Engineer: The target is a bacterial pesticin C-terminal domain-containing protein: MAIKLPNIGLFTFEQEGQEGGRYHSRTLHVPTNGSGLTIGRGFDLKHRKPEEVISLLSEAGVCLQDAKLLSTASGLFGETAREFIEKHGLQEFEVSHQEQVNLFEQIYLDMENDVKRICDKADCVEAYGAVHWESLNQRIKDILIDLRYRGDYTPTTRRRIQRYVAQNDLASFSKEMSDKELWNKVPRERFKQRLAYLLES

The starting minibinder has 84 residues: MKIYYSSQFFKNLPEELKELYKKVVESSEKGEFDSIAYLDFISAYDDFSYAYERSGGSSYYLKKMKKEIDKYKKELKEIYKKFK

Structure prediction before any mutation:
């Protein structure tokens, strides 16, 4: 089996699943009761329109018949999404390693652009300073995008971290990322892994 | 290309909006106005609205959530008027 890794967003890719075992991400799954039908590294159908699901899965290499079937799970979540897997006999359905990477990279680029948009907003620039994205420390970039991916990059958290993003100050950014109270809604393991990633040399 | 927002994203951002809403309401009940929380709420509301429009607002929970957040914004604007 030829494992494929993404060219971008490896940190987030590793946070959103694994190959094999209990958290095998290439099968259909429903991570929490609030999650939609999910496959790959966080490709969640709950808030996607059916035509978008068809387009993204087909572009990733999933055959059109399967993409169309999966698109009918758009908007489902929790137990209803789990029942969909059983109803349609999809317990053994898998995307390939390459399809998983293709899906992930599409999503990750979208999240990167969303973070850049936020950094460039007039209120953000006035409050915290301009961010020069192309020269920004790669570990800071990767963590900002991971924060956005989970909805942890917000006005409240930006008040603590955003000035250090604008200053390209890895040490001060990492200190704010170590504040357990600030990140108390983040799962303990993801909090630890974000901090460890920032502190690697 | 369309921007993707996960189920966790649409859990966390509305929770922050609710917390900011409560801060402004609580301060107003003491005769004060938490302007920082209000400004953060407006910024987070803009962020949520942007994400909602990109998601197409198709899920029942997302639509219900939008209605609740819009109510918070309306209430906070009335509080803001009282302190200006």

Where do they meet?

Analyst: The binder's opening loop lies against target I107, D110, M111 and D114. Its first helix reaches target D44 and the stretch from R148 to T156, while its second meets target P155, R117, R148 and R159. All structures and binding outcomes here are computed, not measured.

Engineer: What about S to P at position 7 and Q to I at position 8, in the first helix?

Analyst: The pair is predicted to impair binding. Binder S7 hydrogen-bonds to target D44, and binder Q8 rests against target R150. The mutant cannot be placed reliably; losing serine's hydrogen-bonding ability may contribute.

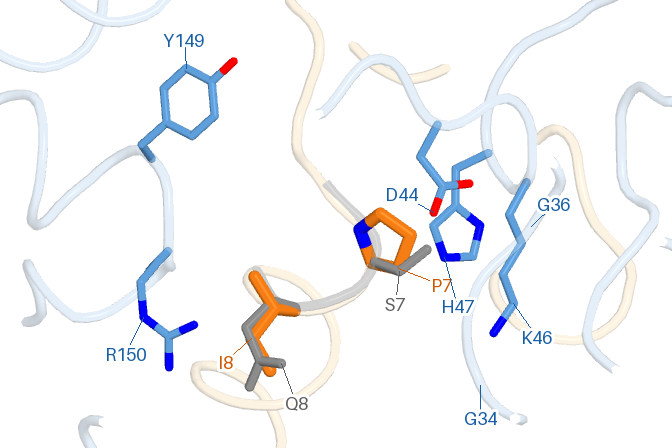
S to P at position 7 and Q to I at position 8, with old side chains gray, new ones orange and target residues, including D44 and R150, blue. Dashes in these pictures mark polar contacts in a single prediction; the description keeps to bonds found in a majority of the models.

Engineer: And F to M at position 9 with D to S at position 40?

Analyst: Predicted binding weakens. In the first helix, binder F9 contacts target R148 and G151; in the second, binder D40 forms a salt bridge with target R159. Losing either ring or charge could explain the mutant's uncertain placement.

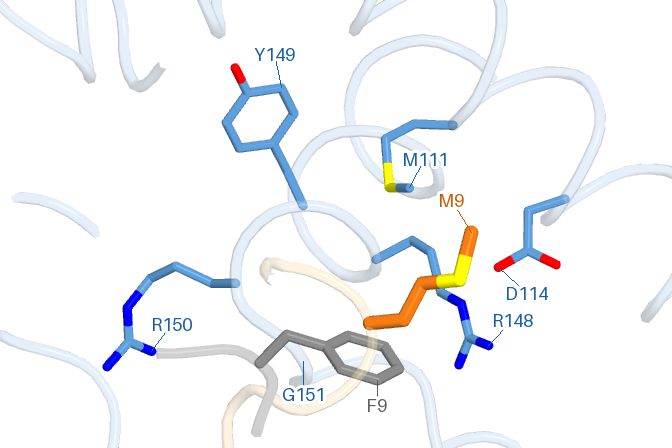
F to M at position 9, overlaid on the earlier pose near target R148 and G151.

Engineer: A to L at position 44 with G to V at position 57?

Analyst: This is predicted to improve binding, and both mutations carry forward. On the second helix, alanine touches only target P155, while leucine also reaches T154, plausibly burying more surface. The loop valine merely grazes target H47 and K49, though neither mutation is tested alone.

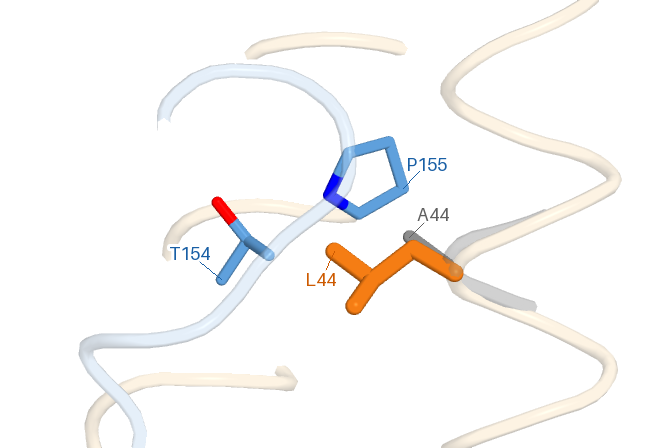
A to L at position 44, beside target T154 and P155.

Engineer: L to D at position 13 with S to G at position 58?

Analyst: Modelled binding falls below the best design so far. The first-helix aspartate trades leucine's contact with target G151 for a salt bridge to R148, while the loop glycine nearly loses target K49. The binder shifts, and the new charge pair apparently cannot compensate.

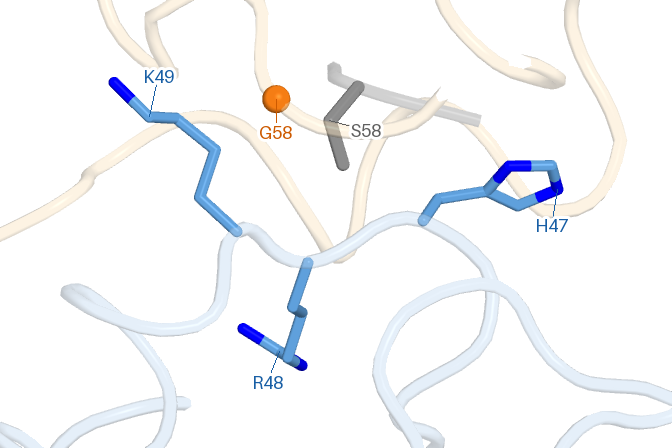
S to G at position 58, near target H47 and K49.

Engineer: Y to R at position 5 with S to V at position 58, both in loops?

Analyst: They are predicted to impair binding severely, leaving no dependable pose. Binder Y5 lies against target M111 and hydrogen-bonds to D114, while binder S58 touches target K49. Arginine could pair with aspartate, but may be a poor substitute for a ring against methionine.

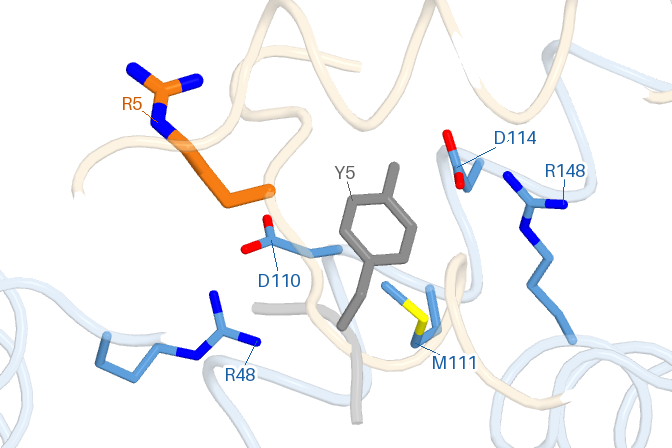
Y to R at position 5, overlaid on the earlier pose near target M111 and D114.

Engineer: How about F to R at position 10 with G to E at position 56?

Analyst: Expected binding drops sharply. Binder F10, in the first helix, contacts target H47, and the loop glycine brushes target K49. The mutant's placement is unresolved, but an added arginine may be unwelcome near this basic patch.

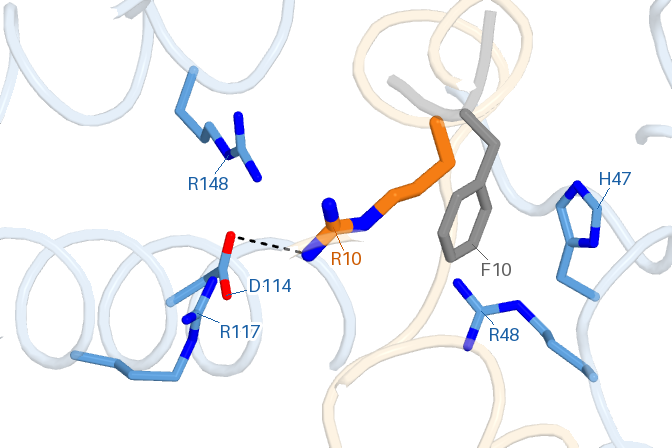
F to R at position 10, near target H47, R48 and R148.

Engineer: E to Y at position 16 with V to Q at position 57?

Analyst: Predicted binding improves, making this the best design so far. The first-helix glutamate hydrogen-bonds to target T156; tyrosine instead bonds to target D152 and spreads across G151, T154 and K185. That broader fit is a plausible cause, since the accompanying loop glutamine only skims target K49.

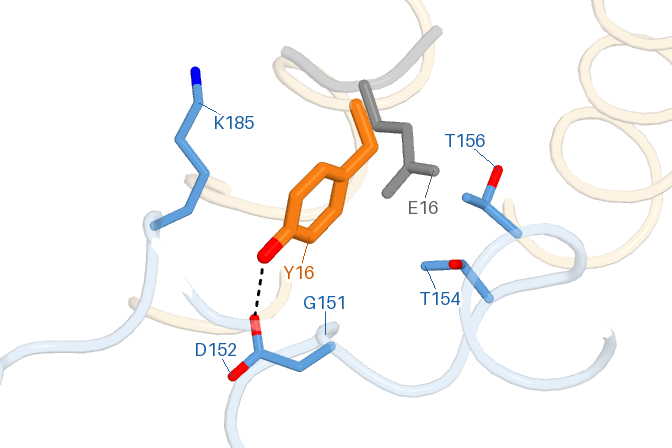
E to Y at position 16, among target G151, D152, T154 and K185.

Engineer: F to L at position 9 with L to D at position 13?

Analyst: A large loss of binding is predicted. At position 9, leucine keeps target R148 but loses G151. Aspartate again forms a salt bridge with target R148, so that pairing rescues neither mutant containing it.

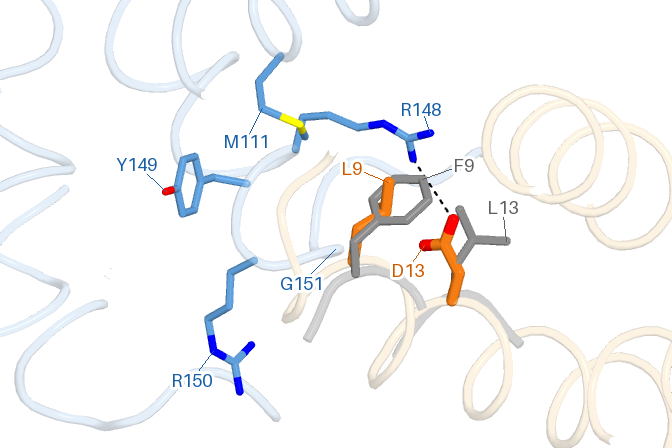
F to L at position 9 and L to D at position 13, near target R148 and G151.

Engineer: S to P at position 6 with Y to F at position 50?

Analyst: Together they are predicted to improve binding, and both stay. In the opening loop, proline gives up serine's hydrogen bond to the target Y149 backbone but nestles against I107, M111 and Y149. Its nonpolar ring probably suits that patch and may stiffen the loop. On the second helix, phenylalanine retains tyrosine's contact with target R117.

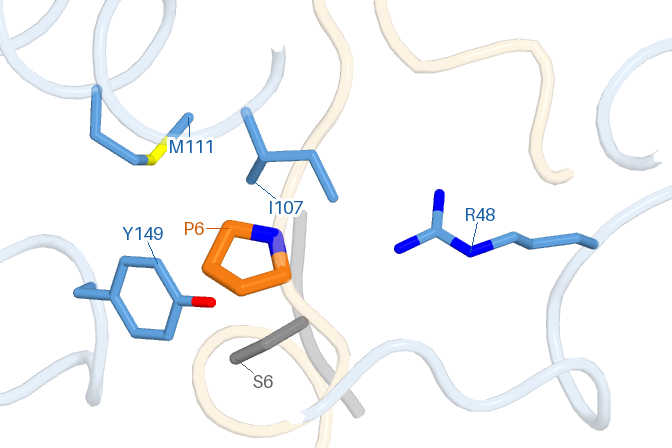
S to P at position 6, beside target I107, M111 and Y149.

Engineer: What of F to L at position 9 with F to Y at position 50?

Analyst: Computed binding is far weaker. The binder shifts, and leucine holds no steady contact where phenylalanine meets target R148 and shares a backbone hydrogen bond with Y149. Tyrosine touches target D114 and R117. Earlier designs tolerate that tyrosine, so leucine is the likelier cause.

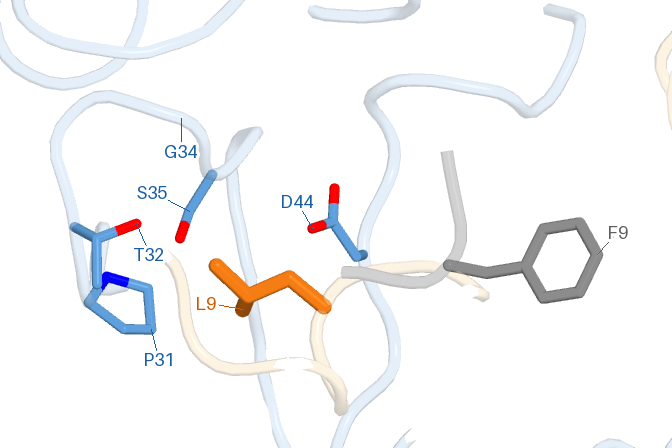
F to L at position 9, with the old binder overlaid on the new pose near target S35 and D44.

Engineer: I to M at position 3 with Y to E at position 61?

Analyst: Predicted binding is essentially unchanged, so neither is kept. In the opening loop, methionine adds target M111 and D114 to isoleucine's D110 contact. In the third helix, glutamate keeps target K46 and exchanges H47 for F77. These positions may be tolerant, or the effects may cancel.

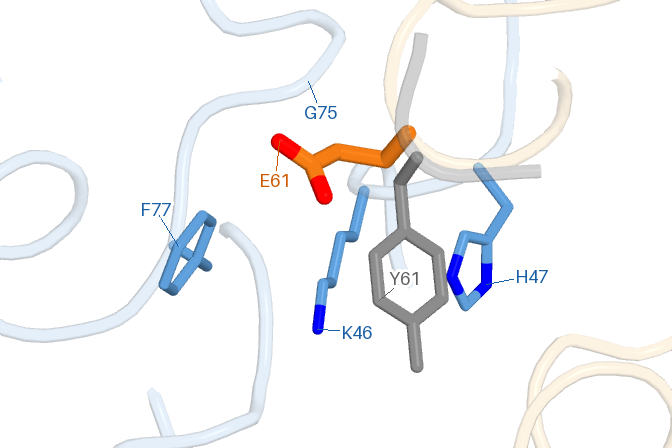
Y to E at position 61, near target K46, H47 and F77.

Engineer: P to V at position 6 with S to N at position 7?

Analyst: This mutant is predicted to impair binding greatly and has no trustworthy pose. Valine may fit the patch around target I107 less well than proline, or asparagine may be too large for serine's place against target D44.

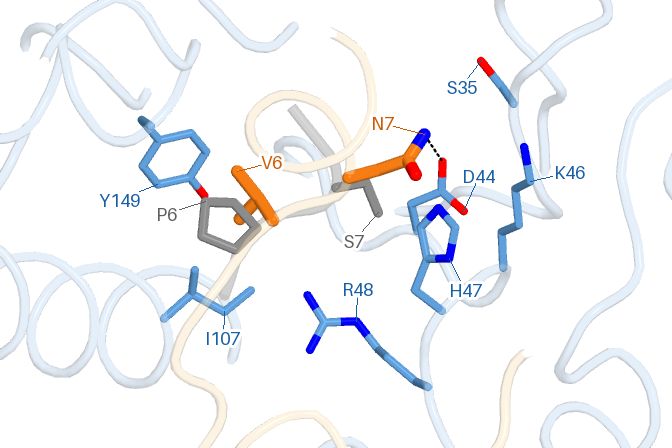
P to V at position 6 and S to N at position 7, near target D44, I107 and Y149.

Engineer: F to W at position 9 with D to N at position 47?

Analyst: Modelled binding falls steeply, with no reliable placement. Binder D47, on the second helix, forms salt bridges with target R117 and R148, which neutral asparagine cannot. Tryptophan may also crowd phenylalanine's spot beside target R148.

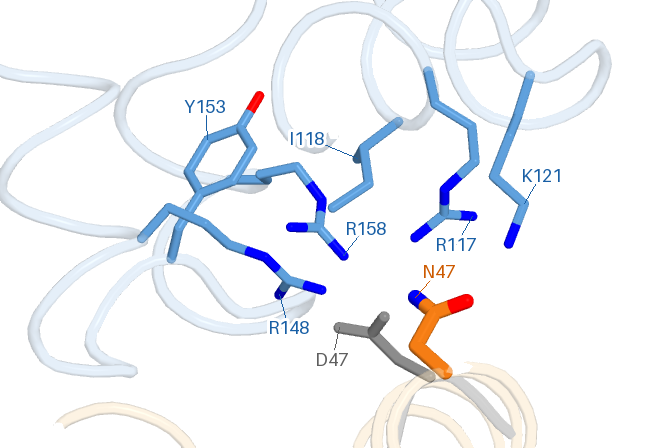
D to N at position 47, overlaid on the earlier pose near target R117 and R148.

Engineer: D to W at position 47 with G to Y at position 56?

Analyst: Much poorer binding is expected, and the new contacts are uncertain. Tryptophan puts uncharged bulk beside two target arginines, a likely cost. The loop glycine hardly touches target K49, but its flexibility could matter too.

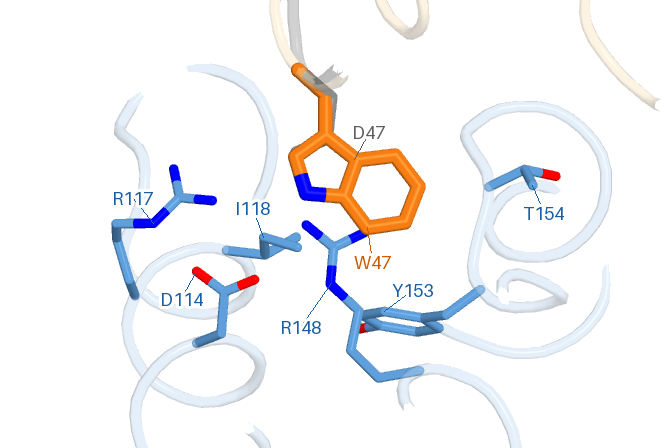
D to W at position 47, overlaid on the earlier pose near target R117, I118 and R148.

Engineer: F to Y at position 9 with I to Y at position 36?

Analyst: These are predicted to impair binding heavily. At position 9, tyrosine preserves the contacts with target R148 and Y149 and adds G151. At position 36, in the second helix, either residue just brushes target R159. The contacts don't explain this loss.

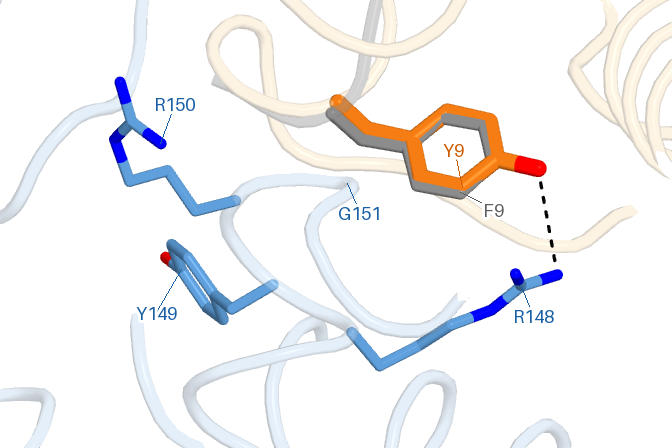
F to Y at position 9, beside target R148, Y149 and G151.

Engineer: D to N at position 34 with Q to G at position 57, both in loops?

Analyst: Predicted binding stays about level, and neither carries forward. Position 34 has no lasting target contact either way, and glycine gives up glutamine's contact with target H47 at little apparent cost.

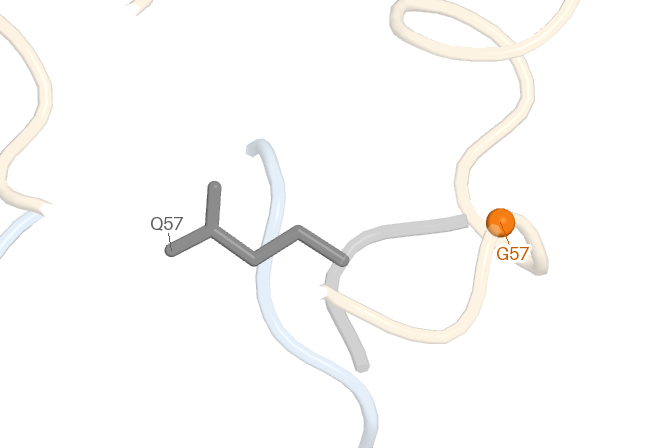
Q to G at position 57, with the old binder overlaid on the new pose.

Engineer: Which design is best overall?

Analyst: The binder carrying P6, Y16, L44, F50 and Q57, with a confidently modelled interface and far better predicted binding than the start: MKIYYPSQFFKNLPEYLKELYKKVVESSEKGEFDSIAYLDFISLYDDFSFAYERSGQSSYYLKKMKKEIDKYKKELKEIYKKFK

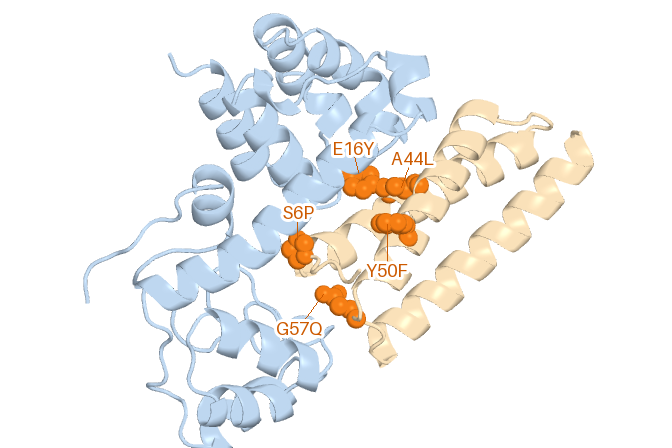
The final complex, with the target pale blue, the binder pale orange and side chains that differ from the start as orange spheres.

Engineer: What does this target want from a binder?

Analyst: The mutations come in pairs, so individual roles are inferred. The predictions favor rings at binder Y5 and P6 against the patch around target M111, followed by a small polar S7 facing target D44. They favor phenylalanine at position 9 beside target R148, tyrosine at 16 bonding to target D152, and leucine at 44 covering target T154 and P155. Acidic binder D40 and D47 complement the target's arginines, and binder F50 lays a ring against target R117.

Binder positions 3, 34, 57 and 61 look more forgiving. The predictions argue against removing the charges at 40 and 47, placing arginine at 5 or 10, or placing aspartate at 13. Every mutant replacing binder F9 fares worse, even when the replacement is aromatic.